# Side-chain changes in an antibody Fv against a Deinococcus head-tail adaptor protein

Target, the Deinococcus head-tail adaptor protein: MSAHATLRRPEPEVVTLLVRTTTAGRLGEGTATYAPGETVRARVSPITAEQANRAGLSSTVTRLRIRFVPTRPVAVGDRYQLRGRTWEAISVEGRTSYAAALVEARP

Starting Fv, with heavy chain (HC) and light chain (LC) each numbered sequentially: VH: EVKLVESGGGLVKPGGSLKLSCAASGFTFSSYYMSWIRQTPEKRLEWVATISAGGSYTYYPDSVKGRFTISKDNARNTLYLQMSSLRSGDTALYYCTRLGLGSFPGLVWGQGTTVTVSS VL: DVLMTQTPLSLPVSLGDQASISCRSSQSDPEDDEEIDVEWYLQKPGQSPKLLIYKTSNRASGVPDRFSGSGSGTDFTLKISRVEAEDLGVYYCFQDDLGPLTFGSGTKLEIK

Here is the predicted structure of the unmutated complex.
């Protein structure tokens, strides 16, 4: 929903896509690790408390929307490095020309 | 000073092939998306291809998809465009460009190299 | 996908006139609350295009203040308040789609 808020499109910035690797332990347990993958040009926008509330999300957590042209299908749980922090996708949207991920900072 | 120098243009027959090169200097080449943009004899600017900073992701309009291949060598600071199945409509001045990022907005252009496709 | 419609294609002027060039994008992403931005380039005869305006209204370094950009939604305008001889050439509007790049058809600014 657009509430007539007009924001200038953010300048492209670098986002590192993290690559998940699951390493089987000696007893069959899996361990997930994340390592830097390729960087992409992305547009990164904040999510307001009002927008979060309308989506049924806690308004006390900082969230970003990351928009980029994907290299593979995007998924919930994908992780990104930007602005000195690691972020995790809580929802994703695939479009013909771009993907968008709503992300939260990891603790 | 950012500098982009294209080379490899020339006269080629329809159906032929040609490989363009672009030597880059004055910036961290591996940090930027790069593109080829061509200018037709009618002075129209047409996007031809884009490649990601690391080189793994490429993008093409339908008009050249399957015929043109963009690539880059980050160790040699060089961008390439391999063209095949050339048509008369591919006749143009081909520019190497660096895409904008952060506090460096806008495209940076080379001087171009001319490709003429003629019988 | 995106088309950038630029008008007029040719703009004859006298030196000292005001000039106005329009650019319309076919795309406004309906799911974003963000307006699109355009850049403006001038190509003087025998030269490569040079950035004049980015983010719709910001003048690039060294661009005289007689150049101004404006617009919102999908409609954008470049104005030159007093045309000088060094302003002659072809003007292009441009949209950066994070990979794909889209140019207007160009406007030739020339003397009457």
């Amino acid at each position: 929903m657009s509430a007539h808020a007009t924001l200038r499109r953010p300048e492209p910035e670098v986002v590192t896509l993290l690559v998940r690797t699951t390493t089987a332990g000696r007893l069959g347990e899996g361990t997930a690790t994340y390592a830097p993958g390729e960087t992409v040009r992305a547009r990164v926008s904040p999510i307001t408390a009002e927008q979060a509330n309308r989506a049924g999300l806690s308004s006390t957590v900082t969230r970003l929307r990351i928009r980029f042209v994907p290299t593979r299908p995007v998924a919930v749980g994908d992780r990104y490095q930007l602005r000195g922090r690691t972020w995790e996708a809580i929802s994703v949207e695939g479009r013909t020309s771009y993907a968008a991920a709503l992300v939260e900072a990891r603790p | 000073e950012v500098k982009l120098v294209e080379s490899g243009g020339g006269l080629v027959k329809p159906g032929g092939s040609l490989k363009l090169s672009c030597a880059a200097s004055g910036f961290t080449f591996s940090s930027y998306y790069m593109s080829w943009i061509r200018q037709t004899p009618e002075k129209r600017l047409e996007w031809v291809a884009t490649i990601s900073a690391g080189g793994s992701y490429t993008y093409y309009p339908d008009s050249v998809k399957g015929r043109f291949t963009i690539s880059k060598d980050n160790a040699r600071n060089t961008l390439y465009l391999q063209m095949s199945s050339l048509r008369s409509g591919d006749t143009a001045l081909y520019y190497c460009t660096r895409l904008g990022l952060g506090s460096f907005p806008g495209l940076v252009w080379g001087q171009g190299t001319t490709v003429t496709v003629s019988s | 996908d995106v088309l950038m419609t630029q008008t007029p294609l040719s703009l004859p002027v006298s030196l000292g006139d005001q000039a106005s060039i329009s650019c319309r994008s076919s795309q406004s992403d309906p799911e974003d609350d963000e307006e699109i931005d355009v850049e403006w380039y001038l190509q003087k005869p025998g030269q490569s295009p040079k950035l004049l305006i980015y983010k719709t209204s910001n003048r690039a370094s060294g661009v005289p203040d007689r150049f101004s950009g404006s617009g919102s939604g999908t409609d954008f305008t470049l104005k030159i308040s007093r045309v000088e001889a060094e302003d002659l050439g072809v003007y292009y509007c441009f949209q950066d789609d994070l990979g794909p790049l889209t140019f207007g058809s160009g406007t030739k600014l020339e003397i009457k």

All structures are computed models, and the binding outcomes are predictions drawn from them rather than measurements.

## Step 1: LC G99D

As far as predicted binding goes, LC G99D is strongly detrimental. The CDR-L3 glycine only grazes target R41, and the aspartate variant cannot be placed reliably on the target. The loop may need glycine's small size or backbone freedom. The starting design remains the incumbent.

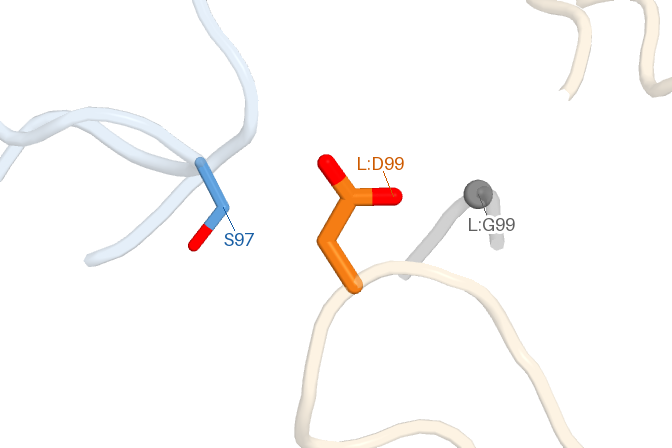
LC G99D laid onto the earlier pose near target S97, with the old side chain gray, the new one orange and target residues blue. Each close-up shows one of several predicted models, with close polar atoms joined by dashes; some don't hold up in repeat predictions, and the text doesn't count them.

## Step 2: LC N58E

On the matter of LC N58E, predicted binding is essentially unaffected. Neither residue at this CDR-L2 position engages the target consistently, so the added charge finds no partner. LC D33 and E34 lose contacts with target L7 at no evident cost. The change is not kept.

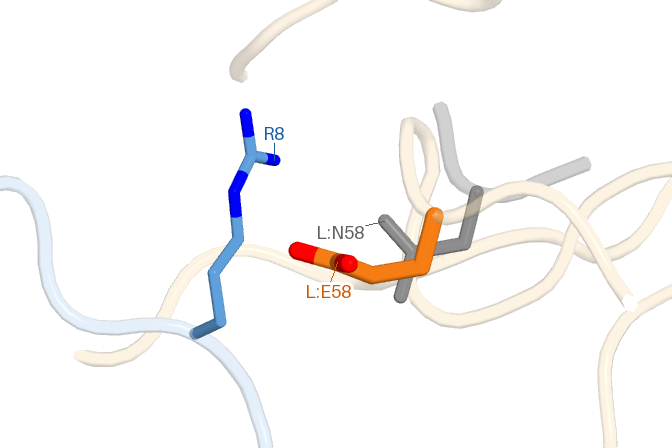
LC N58E with target R8.

## Step 3: HC Y59M

When HC Y59M is introduced, the modeled complex is about as tight as before. The CDR-H2 tyrosine rests against target V69, which methionine only brushes, and HC S56 and Y57 lose contacts with target E38. The ring appears dispensable, but the incumbent stands.

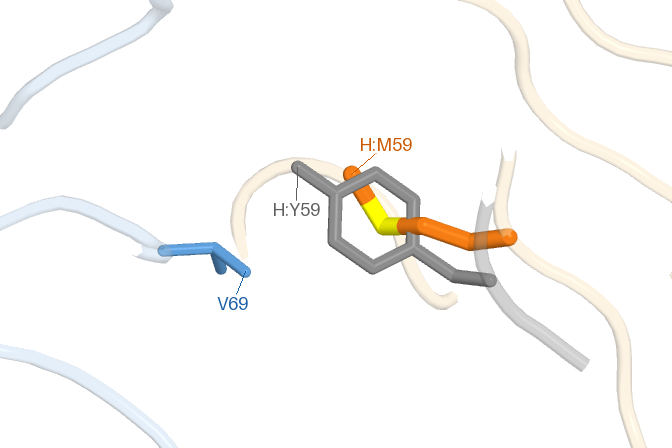
HC Y59M with target V69.

## Step 4: HC Y33R

The likely effect of HC Y33R is that binding gets much weaker. The CDR-H1 tyrosine lies against target V40 and R41 and hydrogen-bonds to the R41 backbone. With arginine, no dependable binding mode emerges. A flexible cation is probably a poor substitute for a ring beside another arginine, and tyrosine stays.

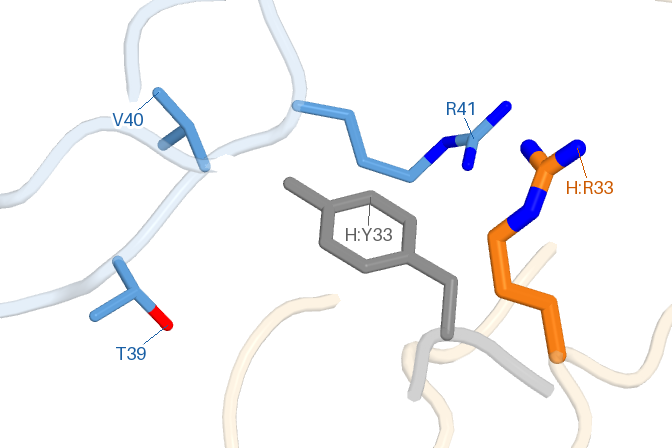
HC Y33R with target T39, V40 and R41.

## Step 5: LC D97E

According to the prediction, the LC D97E variant binds the target better than the incumbent, which it replaces. Both acids form a salt bridge from CDR-L3 to target R9. The extra methylene may let the carboxylate meet the arginine with less strain, although the contacts alone do not explain the gain.

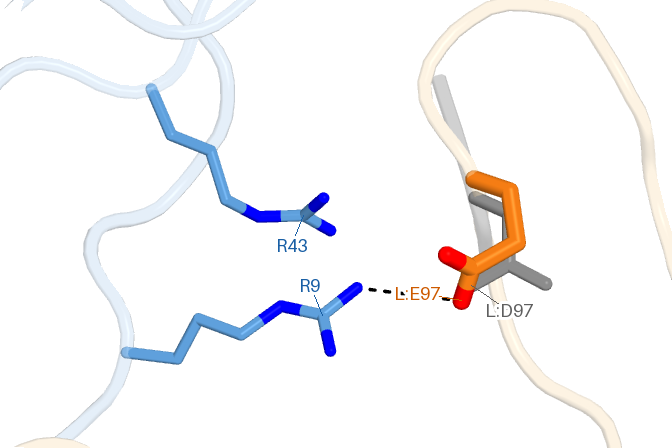
LC D97E with target R9 and R43.

## Step 6: HC G54N

Carrying HC G54N, the modeled complex appears less stable than the incumbent. Glycine and asparagine both sit at the fringe of target E38, but HC S56 loses its backbone hydrogen bond to that glutamate and HC Y57 leaves target V40. A side chain here may distort CDR-H2, and the change is dropped.

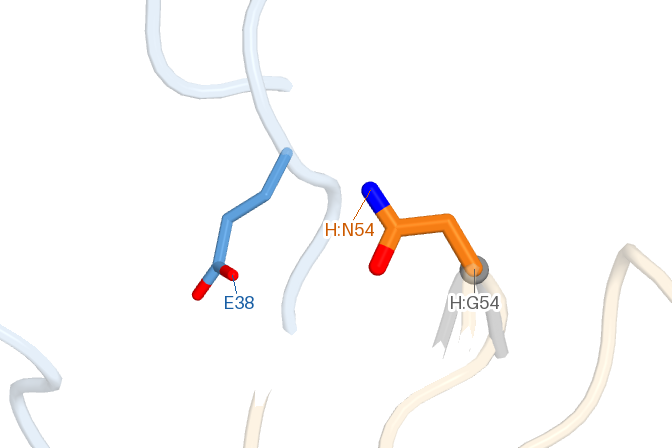
HC G54N with target E38.

## Step 7: HC Y33W

As far as predicted binding goes, HC Y33W is highly detrimental. Tryptophan still covers target V40 and R41, but the hydrogen bond to the R41 backbone disappears, as does the contact of HC Y57 with target V40. Aromatic character alone seems insufficient, and the larger ring may crowd the site. Tyrosine is retained.

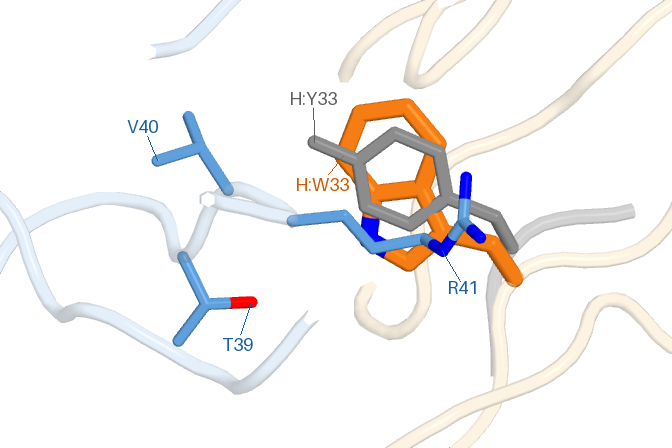
HC Y33W with target T39, V40 and R41.

## Step 8: HC G102K

On the matter of HC G102K, predicted binding improves. The CDR-H3 backbone keeps its hydrogen bond to the backbone of target P12, while the new side chain runs along target E11 and forms a salt bridge with E13. These additions apparently outweigh the nearby positive charge of target R83 and a lost contact between HC Y57 and target V40. The variant becomes the incumbent.

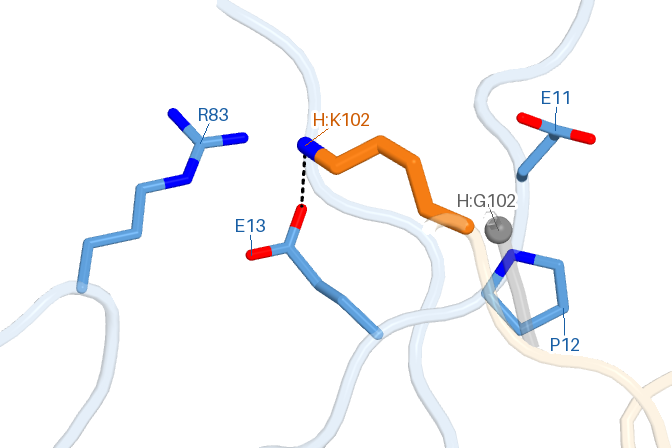
HC G102K with target E11, P12, E13 and R83.

## Step 9: LC P100I

When LC P100I is introduced, the predicted complex is far weaker. Proline makes only glancing contact with target V69, and isoleucine makes none that persists. LC L98 also comes away from target P12 and R41, and HC S52 loses its hydrogen bond to target E38. Proline probably holds CDR-L3 in shape, and it stays.

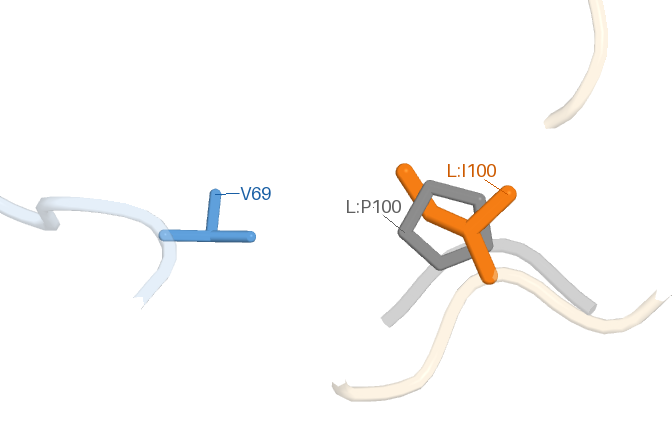
LC P100I with target V69.

## Step 10: HC A53K

The likely effect of HC A53K is that binding gets far weaker. The CDR-H2 alanine skims target E38 and T39, whereas the lysine variant has no credible placement on the target. Despite the nearby acid, there may be too little room for a long side chain. The change is discarded.

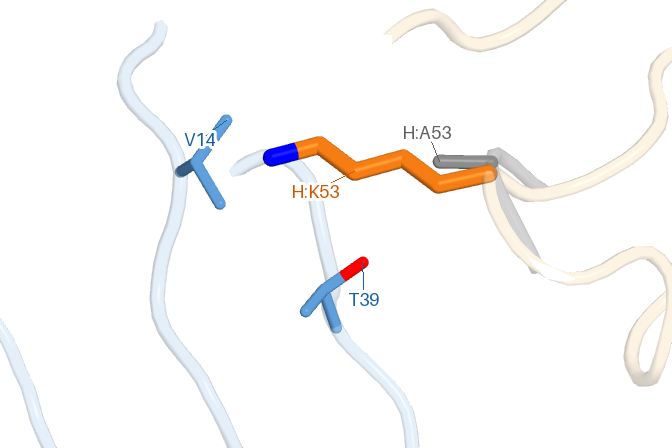
HC A53K laid onto the earlier pose, with target V14 and T39.

## Step 11: LC L98K

According to the prediction, the LC L98K variant binds about as well as the incumbent. The CDR-L3 leucine nestles against target P12, R41, A42 and R43, while lysine instead meets target S97 in a shifted pose. New contacts from HC Y33, T50 and Y59 to target P70 may offset the loss. The incumbent is unchanged.

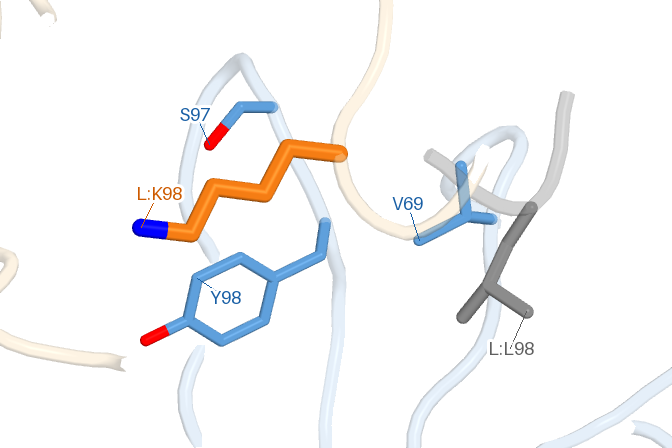
LC L98K, with the old binder laid onto the new pose, near target V69, S97 and Y98.

## Step 12: LC E35W

Carrying LC E35W, the modeled complex appears much less stable than the incumbent. The CDR-L1 glutamate lies against target T6, and its backbone hydrogen-bonds to the backbone of target L7 and R9. Tryptophan gives up these contacts for target H4 and R8, and the pose moves. Its bulk plausibly pulls the paired backbones apart. Glutamate is retained.

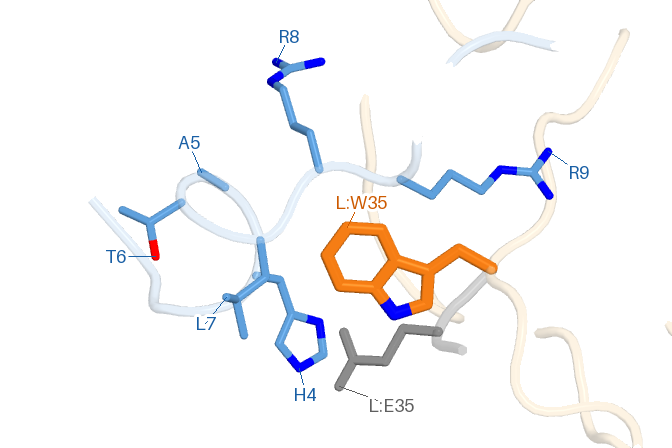
LC E35W with target residues H4 through R9.

## Step 13: HC Y33G

As far as predicted binding goes, HC Y33G is severely detrimental. Glycine removes the ring that covers target V40 and R41, and the model settles on no trustworthy arrangement of the complex. The site evidently needs filling, and the change is rejected.

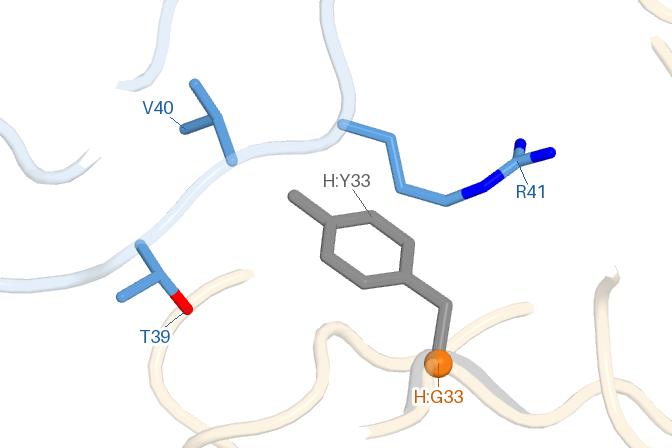
HC Y33G laid onto the earlier pose, with target T39, V40 and R41.

## Step 14: LC L98R

On the matter of LC L98R, predicted binding suffers. Like lysine, arginine abandons leucine's site at target P12 and R41–R43 for target S97. Unlike lysine, it also comes close to target R67, and that repulsion may explain why only this cation carries a penalty. Leucine stays.

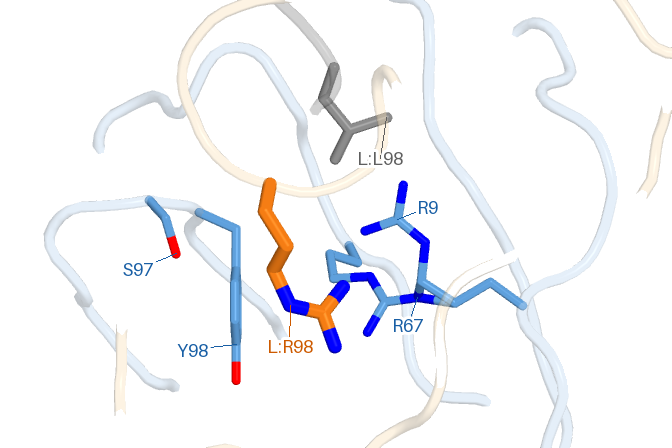
LC L98R, with the old binder laid onto the new pose, near target R9, R67, S97 and Y98.

## Step 15: HC L99Y

When HC L99Y is introduced, the predicted complex is much weaker. The CDR-H3 leucine leans on target R41, while the tyrosine variant yields no reliable complex. A long, rigid ring may not fit where the compact aliphatic chain does. The incumbent stands.

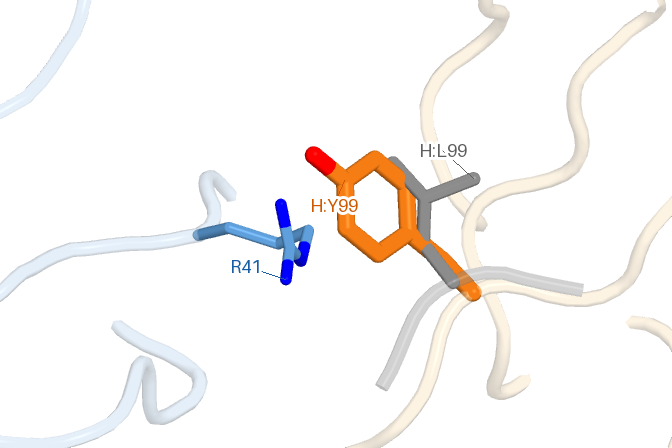
HC L99Y laid onto the earlier pose, with target R41.

## Step 16: LC Q95L

The likely effect of LC Q95L is that binding gets stronger. Both residues make only marginal contact from CDR-L3 with target R9, so the benefit is probably indirect, through a resettling of CDR-L1. LC D29 gains salt bridges to target R9 and R67, and LC P30 meets target Y98. In exchange, LC D29 loses its hydrogen bond to target Y98 and LC D32 its salt bridge to target R67. The change is carried forward.

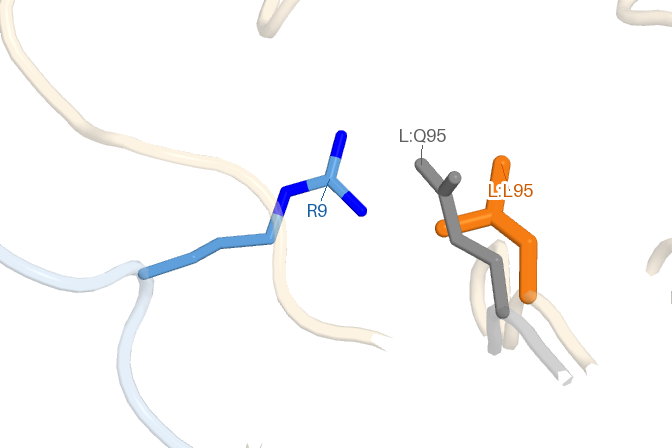
LC Q95L with target R9.

## Step 17: LC Y54F

According to the prediction, the LC Y54F variant binds much like the incumbent. Either ring at this framework position only just reaches target E11, so the hydroxyl seems to contribute little. The change is not adopted.

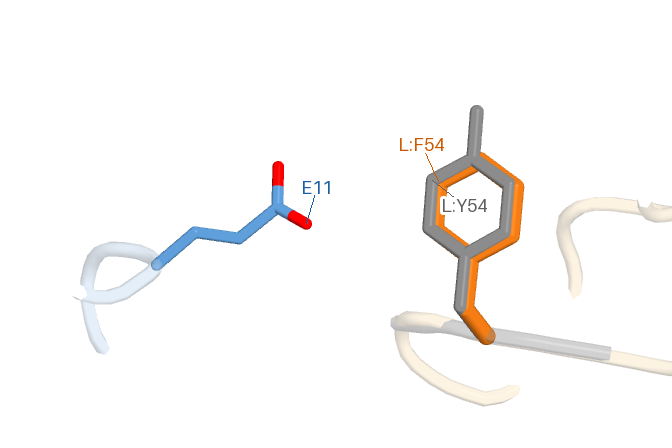
LC Y54F with target E11.

## Step 18: HC Y33F

Carrying HC Y33F, the modeled complex appears less stable than the incumbent. Phenylalanine preserves the contact with target V40 and R41 but loses the hydrogen bond to the R41 backbone, and LC T56 loses one to target R8. The penalty is milder than with arginine, tryptophan or glycine, suggesting that both ring size and hydroxyl matter. Tyrosine stays.

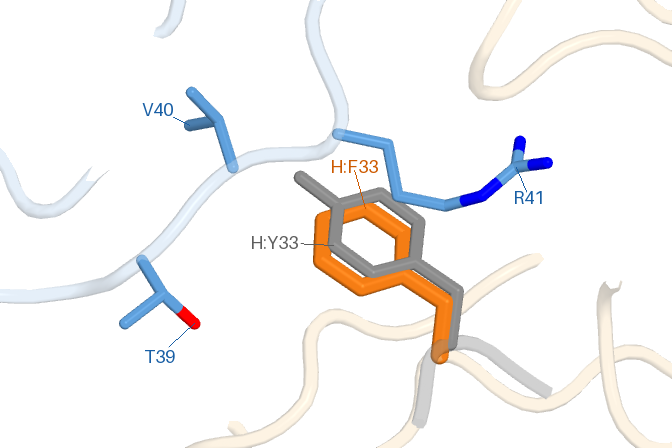
HC Y33F with target T39, V40 and R41.

## Final design and the target's preferences

The best design combines LC D97E, HC G102K and LC Q95L. It is predicted to bind far better than the starting Fv, with moderate confidence in the modeled interface.

Final sequence: VH: EVKLVESGGGLVKPGGSLKLSCAASGFTFSSYYMSWIRQTPEKRLEWVATISAGGSYTYYPDSVKGRFTISKDNARNTLYLQMSSLRSGDTALYYCTRLGLKSFPGLVWGQGTTVTVSS VL: DVLMTQTPLSLPVSLGDQASISCRSSQSDPEDDEEIDVEWYLQKPGQSPKLLIYKTSNRASGVPDRFSGSGSGTDFTLKISRVEAEDLGVYYCFLDELGPLTFGSGTKLEIK

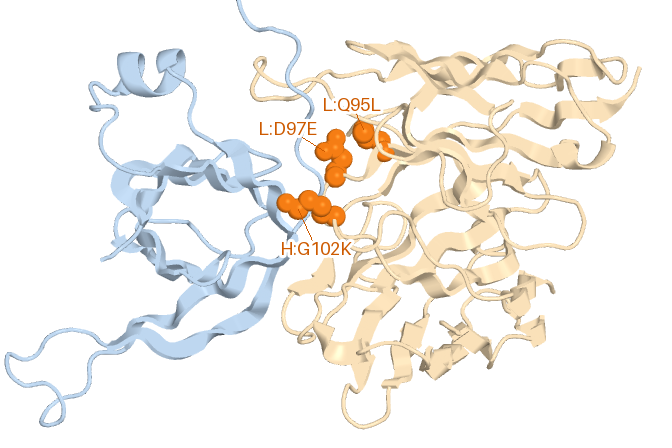
The final complex, with the target pale blue, the binder pale orange and the side chains that differ from the start as orange spheres.

The predictions favor tyrosine at HC 33 and leucine at HC 99 against the target strand bearing V40 and R41. The target's arginines are met by LC acids: D37 at R8, D29 and E97 at R9, D96 at R41, E31 at R65, and D29 and E34 at R67. Glutamate is preferred to aspartate at LC 97, and LC E35 pairs its backbone with the target's N-terminal loop. Positive charge is favored at HC 102, where lysine reaches the acidic patch of target E11 and E13.

Small or shape-setting residues at HC A53, HC G54, LC G99 and LC P100 are best preserved, and leucine at LC 95 appears to help indirectly. HC 59, LC 54 and LC 58 tolerate the changes tried, without gain. The predictions argue against replacing HC Y33, putting large aromatics at HC 99 or LC 35, and bringing arginine at LC 98 close to target R67.